# Fitting an antibody around a phenylalanine on a PucR domain

Let us begin with a phenylalanine, sitting on a loop between the helices of our target, a PucR C-terminal helix-turn-helix domain-containing protein from Eubacteriales. Our binder was an antibody Fv, with a heavy chain (HC) and a light chain (LC).

Target: MDKNLLHTGISFIENDLNISKTSSYLFLHRNTLIYRLEKIKEILGLDIKTFKDAFIFYISIKSYFISKP

Starting antibody: VH: EVQLVESGGGLVQPGGSLRLSCAASGYTLSGSIMNWVRQAPGKGLEWVGMIDFDDSRTRYNQKFKDRFTISVDKSKNTLYLQMNSLRAEDTAVYYCARSTEERPYGPFEYWGQGTLVTVSS VL: DIQMTQSPSSLSASVGDRVTITCRASKTIYLGLAWYQQKPGKAPKLLIYSADDLESGVPSRFSGSGSGTDFTLTISSLQPEDFATYYCQQGSSEEPTFGQGTKVEIK

Modelled complex:
């Protein structure tokens, strides 16, 4: 997965699944953010605009970084 | 190849103003986020602020709020930094640097060679 | 804001040595880190982006690693032209901030 998509997904979750807040935080246009969220869904099958899929995505990424030496 | 050239640096008294320019040649800055980064003599790098070259949205390091303004002139393919109320601690080499709309906060792949601003009595 | 702390502040090494520079972030930045080389009187030059991706035209003796808060730049076999100051930079989640720099001196 592209590192930009990974970062975007984490940022979206940490900004309360809020498109406007996240796009402002990342200095992105809203349409760029929306495109990236759809790419995450296309690649992983996770719609992180929903809590269940956001939770799965977030735990997977956090577990990866916690387990790294 | 992107070439960025800063100009407009020089000696200025405290409280004074100065406008820096950054011209791009051989490439349009459309689709770019343009940044100003400064480096005091013998010190590290400090981000000043940025502008989306296409829609003129800006973001500033809060340290410089109200004193520094970033602008663009699309017809001249040029970035500007207006510095007001200058202080001795603003003495630095000022670089312009390019990031993209995809990665606005960097990395900065292209840098100019810098222009020196000296603020001294 | 995210503070970036580099270690060491300076080092001396011989041609051929393996050199390691570390950078620590005050918050998790995952993989949003760049490394720059700066020679006296010159602008910084991008070496590594996204923590471990080598910029085009940069020699393969340079490599990056790490994630989260702890990141490393490695020069596998130091060359005379590698005398410079090295900076890390985060820019993935908040306004860009730089480490204070690491000066590498070659003997």
């Amino acid at each position: 997965m592209d590192k930009n998509l990974l970062h975007t997904g984490i940022s979206f979750i940490e900004n309360d699944l809020n498109i406007s807040k996240t796009s402002s935080y990342l200095f992105l246009h809203r349409n760029t953010l929306i495109y990236r969220l759809e790419k995450i869904k296309e690649i992983l099958g996770l719609d992180i605009k929903t809590f269940k899929d956001a939770f799965i995505f977030y735990i997977s990424i956090k577990s990866y970084f916690i387990s790294k030496p | 190849e992107v070439q960025l050239v800063e100009s407009g640096g020089g000696l200025v008294q405290p409280g004074g103003s100065l406008r820096l320019s950054c011209a791009a040649s051989g490439y349009t800055l459309s689709g770019s986020i343009m940044n100003w980064v400064r480096q005091a003599p013998g010190k590290g790098l400090e981000w000043v602020g940025m502008i989306d070259f296409d829609d003129s949205r800006t973001r500033y390091n809060q340290k410089f709020k109200d004193r520094f303004t970033i602008s663009v002139d699309k017809s001249k393919n040029t970035l500007y930094l207006q510095m007001n109320s200058l202080r001795a601690e603003d003495t630095a080499v000022y670089y312009c640097a390019r990031s993209t709309e995809e990665r606005p906060y960097g990395p900065f792949e292209y840098w100019g060679q810098g222009t020196l601003v000296t603020v001294s009595s | 804001d995210i503070q970036m702390t580099q270690s060491p502040s300076s080092l001396s090494a011989s041609v051929g040595d393996r050199v390691t520079i570390t950078c620590r972030a005050s918050k998790t930045i995952y993989l949003g880190l760049a490394w720059y080389q700066q020679k006296p009187g010159k602008a910084p030059k991008l070496l590594i982006y996204s923590a471990d991706d080598l910029e085009s035209g940069v020699p393969s003796r340079f490599s990056g690693s790490g994630s989260g808060t702890d990141f490393t730049l490695t020069i596998s076999s130091l060359q005379p032209e590698d005398f410079a100051t090295y900076y890390c930079q985060q820019g993935s989640s908040e306004e860009p901030t730089f480490g204070q720099g690491t000066k590498v001196e070659i003997k």

Every structure and effect here was computed, not measured. Numbering runs sequentially along each chain, and residues without HC or LC belong to the target.

That phenylalanine, Phe27, was initially surrounded by the heavy-chain loops, while the light chain lay along the neighbouring helices. At each step we compare a variant with the template, the best design up to then.

## HC R103L and LC Y30E

In this first variant, predicted recognition was far poorer than in the template. HC Arg103 had rested against Asn4. LC Tyr30, in CDR-L1, had lain against Ile10, Lys62 and Phe65 and hydrogen-bonded to Glu14 and Lys62. The variant found no reliable binding position. A glutamate near Glu14 might be repelled, but either replacement could have been responsible.

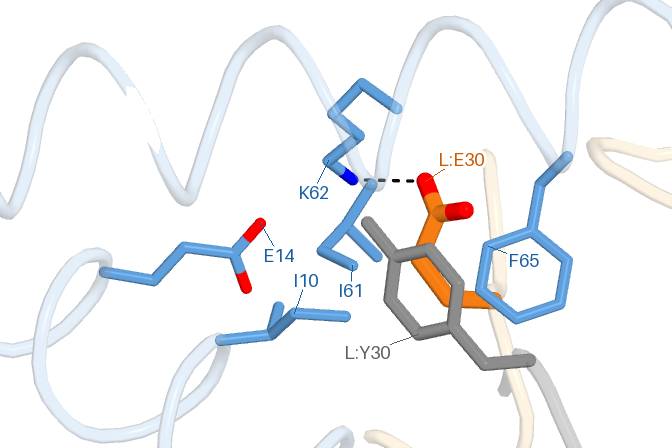
LC Y30E (old side chain gray, new orange) is shown with target Ile10, Glu14, Lys62 and Phe65 (blue). Throughout, dashed lines are the polar contacts of just the one model drawn; the text goes by what most predictions agree on, which may be fewer bonds.

## HC D55Y and HC Y105W

With these two replacements, we saw looser predicted binding. HC Asp55, in CDR-H2, had hydrogen-bonded to His29, which tyrosine only grazed. In CDR-H3, tryptophan kept the packing on Leu26 and Phe27 but moved its hydrogen bond from the backbone of Tyr25 to that of Leu26. New bonds elsewhere apparently did not compensate.

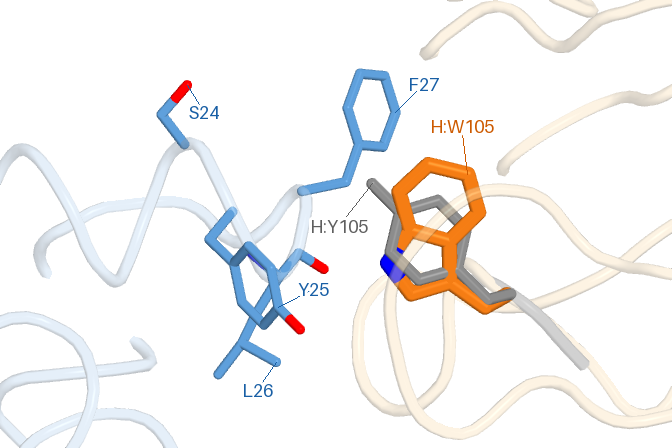
HC Y105W is shown with target Tyr25, Leu26 and Phe27.

## LC E94R

Variant LC E94R came out as roughly affinity-preserving in the prediction, and the template stayed. Glutamate and arginine both leaned on Tyr25 from CDR-L3, suggesting that this contact cared little about the sign of the charge.

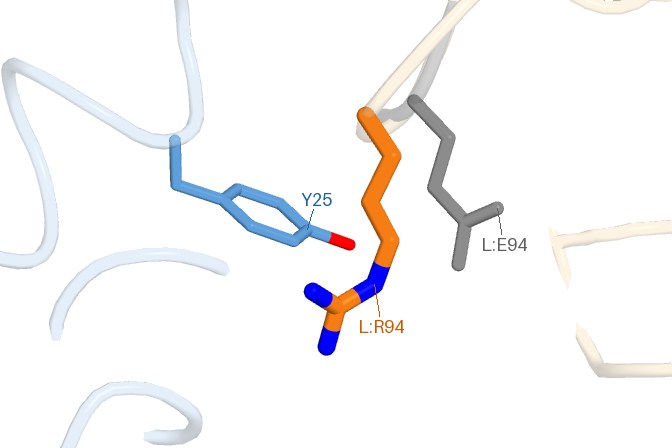
LC E94R is shown with target Tyr25.

## LC L31K

Variant LC L31K was modelled as a severely compromised binder. The CDR-L1 leucine had packed against Lys3, and with lysine there, no dependable pose emerged. We may infer that a positive charge was unwelcome beside Lys3, whose hydrocarbon stem suits a nonpolar neighbour.

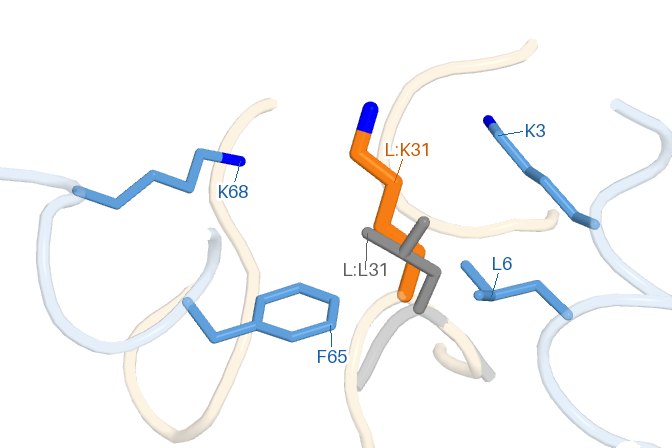
LC L31K, laid onto the earlier design's pose, is shown with target Lys3, Leu6, Phe65 and Lys68.

## HC T58L, LC Y30T and LC S93F

This variant was expected to bind less tightly than the template. HC position 58 only brushed Phe27 either way, and LC Phe93 gained packing on Tyr25. LC Thr30 kept Ile10 and bonded to His7, but gave up Glu14, Lys62 and Phe65. That lost reach was the likeliest cause, although it was not isolated.

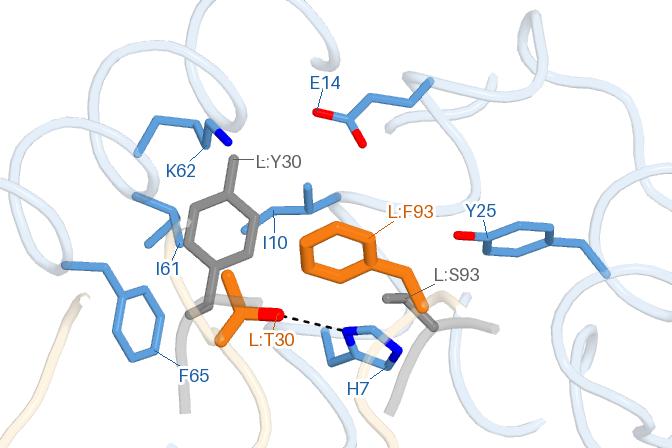
LC Y30T and S93F are shown with target His7, Ile10, Glu14, Tyr25, Lys62 and Phe65.

## HC T58L, LC T28E and LC E94R

Here predicted recognition improved, and all three replacements entered the template. HC Leu58 still only skimmed Phe27, LC position 28 had no lasting contact before or after, and LC Arg94 stayed on Tyr25. Nearby, HC Arg57 gained a hydrogen bond to the Phe27 backbone, so the benefit may have been indirect. We cannot credit any one replacement, and LC E94R alone had made little difference.

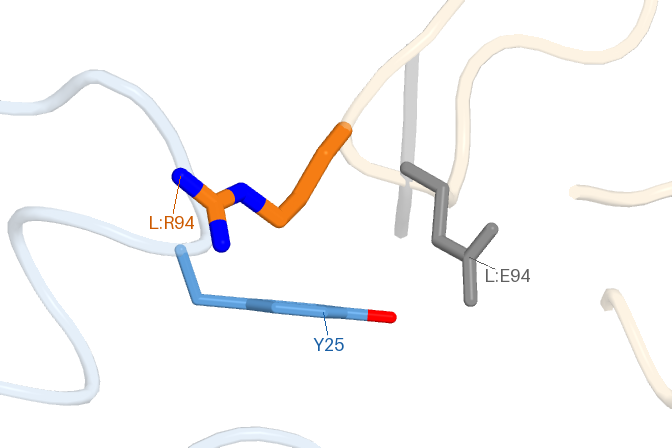
LC E94R is shown beside target Tyr25.

## HC R57N

When HC R57N was introduced, modelled binding loosened. Asparagine still packed against Phe27 but lost the backbone hydrogen bond, plausibly because it lacked arginine's reach.

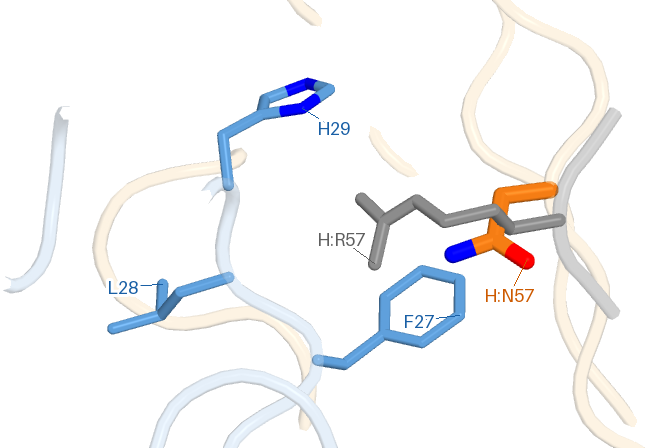
HC R57N is shown with target Phe27, Leu28 and His29.

## LC Y30S

Variant LC Y30S was predicted to be affinity-lowering. Serine bonded to His7, abandoning the packing on Ile10 and Phe65 and the bonds to Glu14 and Lys62. LC Glu28 formed a salt bridge with Lys62, evidently too little in return. Now we had the position in isolation: a hydroxyl seemed insufficient without the ring that carried it across the site.

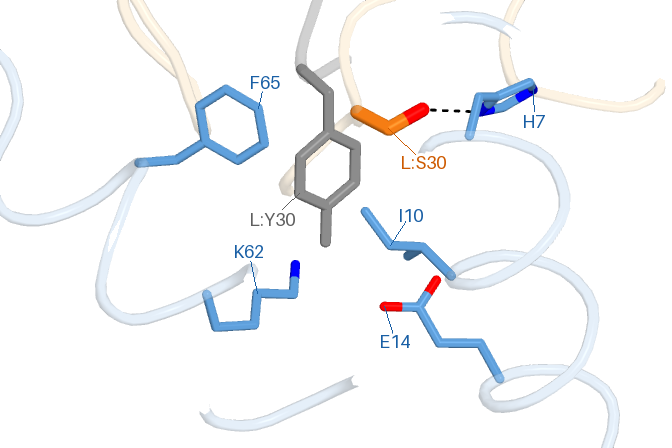
LC Y30S is shown with target His7, Ile10, Glu14, Lys62 and Phe65.

## HC Y105P and LC D53A

This pair behaved as a compromised binder in the prediction. HC Tyr105 had bonded to the Tyr25 backbone and packed on Leu26 and Phe27, whereas proline lay against His7, and neighbouring CDR-H3 contacts fell away. In CDR-L2, alanine forfeited the salt bridge to Lys3. Either loss could have mattered.

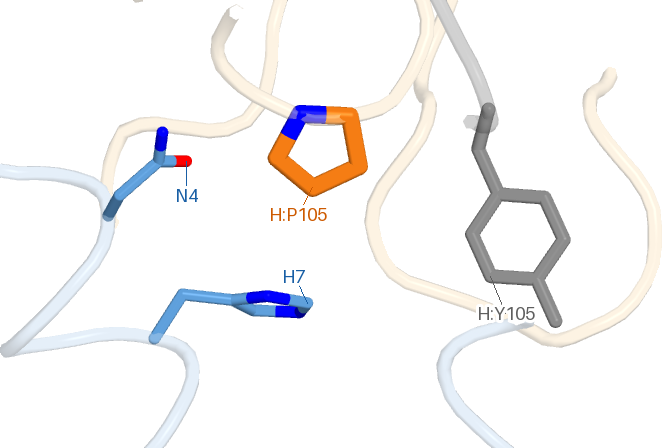
HC Y105P is shown with target Asn4 and His7, the old binder laid onto the new pose.

## HC S56G

The HC S56G variant was expected to bind about as well as the template, which kept its serine. Neither residue held a contact from this CDR-H2 position, so there was presumably little to lose.

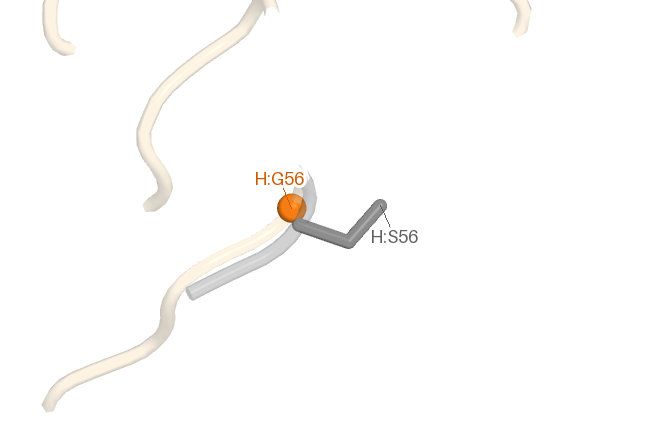
HC S56G is shown, with no target residue close enough to be drawn.

## HC D55L, HC E102L and LC Y30L

With three leucines, computed recognition was much poorer. HC Leu55 lost the bond to His29, and HC Leu102 lost the backbone-mediated bond to Arg36. LC Leu30 preserved the packing on Ile10 and Phe65 but could not hydrogen-bond to Glu14 or Lys62. Shedding polar contacts in several places probably added up.

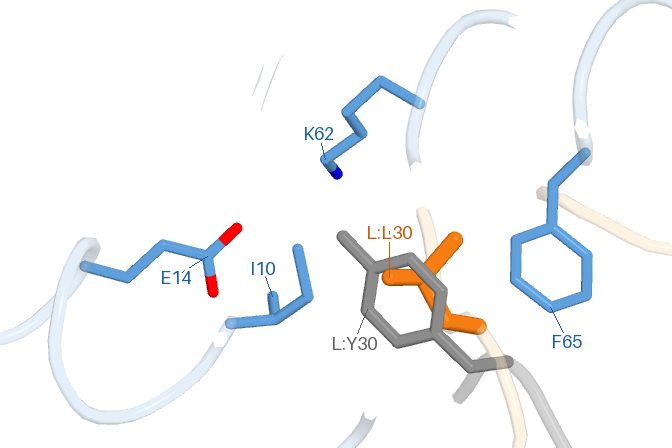
LC Y30L is shown with target Ile10, Glu14, Lys62 and Phe65.

## HC L58F and LC L31F

On introducing these phenylalanines, we saw tighter predicted binding, and both joined the template. HC Phe58 remained at the fringe of Phe27. LC Phe31 packed on Lys3 and Phe65, as leucine had in the template, while LC Tyr30 gained Leu6 but lost its bond to Glu14 in this model. A broader nonpolar face may have filled the patch better, consistent with the lysine result, but the contacts did not settle which replacement helped.

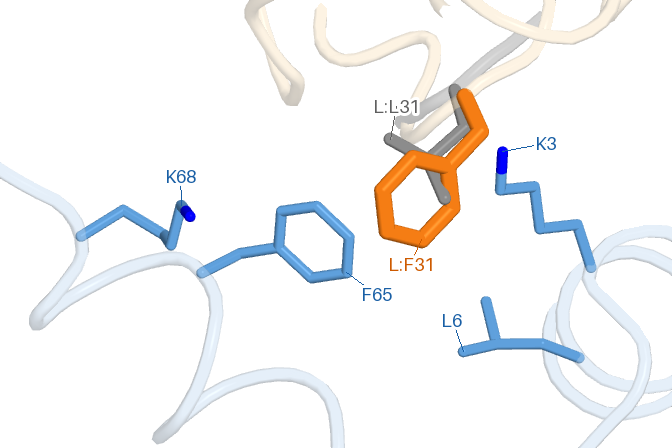
LC L31F is shown with target Lys3, Leu6, Phe65 and Lys68.

## HC G106L

Variant HC G106L was computed to be affinity-enhancing and became the template. Glycine had made no lasting contact, and leucine only grazed Leu26 and Phe27. But notice the rest of CDR-H3. HC Glu101 took over the backbone-mediated bond to Arg36 from HC Glu102, added another to Asn4, and packed on Leu28, while HC Pro104 left Phe27 and Leu28. Replacing a flexible glycine may have settled the loop into a better shape.

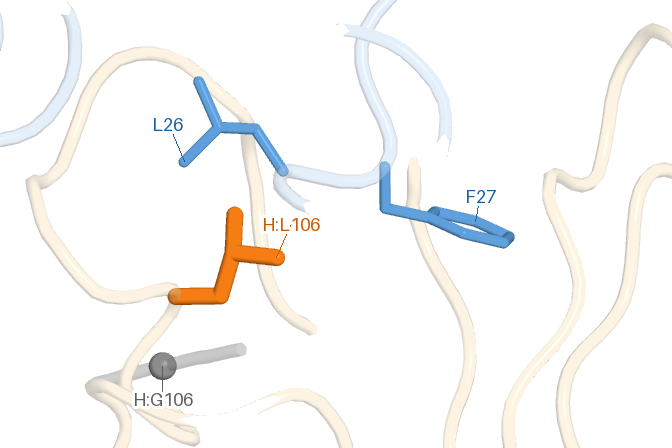
HC G106L is shown with target Leu26 and Phe27.

## HC I51V, LC E28Y and LC Y30T

This variant was modelled as a weaker binder. HC position 51 and LC position 28 stayed marginal, near Phe27 and Phe65 respectively. LC Thr30 retained only Phe65, losing Ile10 and the polar contacts. Once again, shortening LC Tyr30 was the natural suspect.

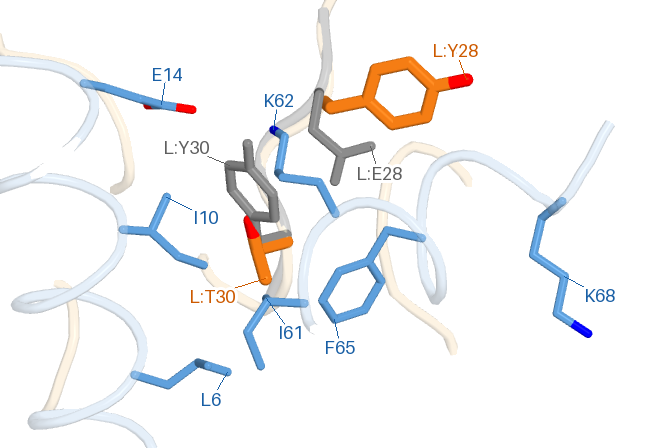
LC Y30T and E28Y are shown with target Ile10, Glu14, Lys62 and Phe65.

## HC I33G

The HC I33G variant was expected to bind far less tightly than the template. The CDR-H1 isoleucine had packed against Phe27, and glycine offered nothing in its place. Hydrogen bonds appeared elsewhere, to Leu28, His29 and Thr32, yet seemingly could not make up for a missing hydrophobic wall beside the ring.

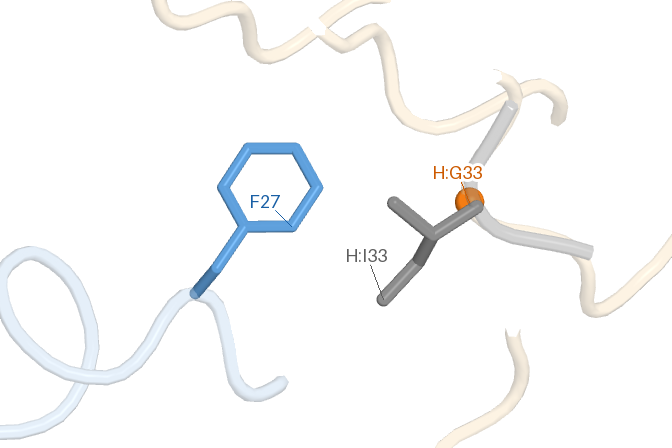
HC I33G is shown with target Phe27.

## HC R57P and LC D53V

In this variant, predicted recognition was poorer than in the template. Proline still touched Phe27, but its CDR-H2 neighbours, HC Asp55 and HC Arg59, lost their bonds to His29 and the Ser24 backbone, perhaps through distortion of the loop. Valine also gave up the salt bridge to Lys3, so the cost may have been shared.

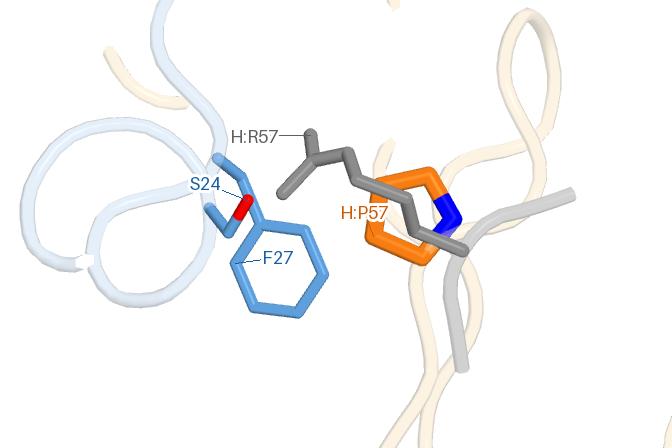
HC R57P is shown with target Ser24 and Phe27, the old binder laid onto the new pose.

## What this target wants

The best design carried HC T58F and G106L with LC T28E, L31F and E94R. It had a confidently modelled interface and was predicted to bind far better than the starting antibody.

Final antibody: VH: EVQLVESGGGLVQPGGSLRLSCAASGYTLSGSIMNWVRQAPGKGLEWVGMIDFDDSRFRYNQKFKDRFTISVDKSKNTLYLQMNSLRAEDTAVYYCARSTEERPYLPFEYWGQGTLVTVSS VL: DIQMTQSPSSLSASVGDRVTITCRASKEIYFGLAWYQQKPGKAPKLLIYSADDLESGVPSRFSGSGSGTDFTLTISSLQPEDFATYYCQQGSSREPTFGQGTKVEIK

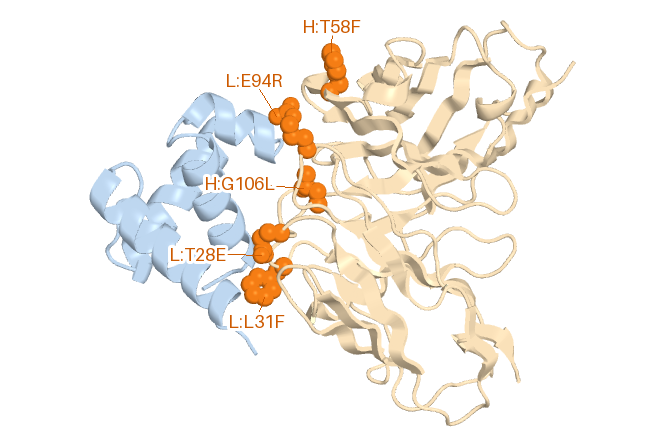
The whole final complex is shown, target pale blue and binder pale orange, with side chains that differ from the start as orange spheres.

So what did the predictions favor? First, an enclosure for Phe27, with hydrophobic HC Ile33 and Met50 and long arginines at HC 57 and 59. HC Asp55 bonded to His29 at its edge, and CDR-H3 did better with leucine than glycine at HC 106.

Second, they favored tyrosine at LC 30, its ring against Ile10 and Phe65 and its hydroxyl toward Glu14 and Lys62. Beside it, a large nonpolar residue suited LC 31, where phenylalanine finally touched Lys3, Leu6, Tyr64 and Phe65. LC Asp52 and Asp53 met the charge of Lys3.

The predictions argued most strongly against glycine at HC 33 and lysine at LC 31, and also against shortening LC Tyr30 or HC Arg57. Variants replacing HC Asp55, HC Tyr105 or LC Asp53 all fared worse too, though always alongside other replacements. HC 56 and LC 94 tolerated the changes tried.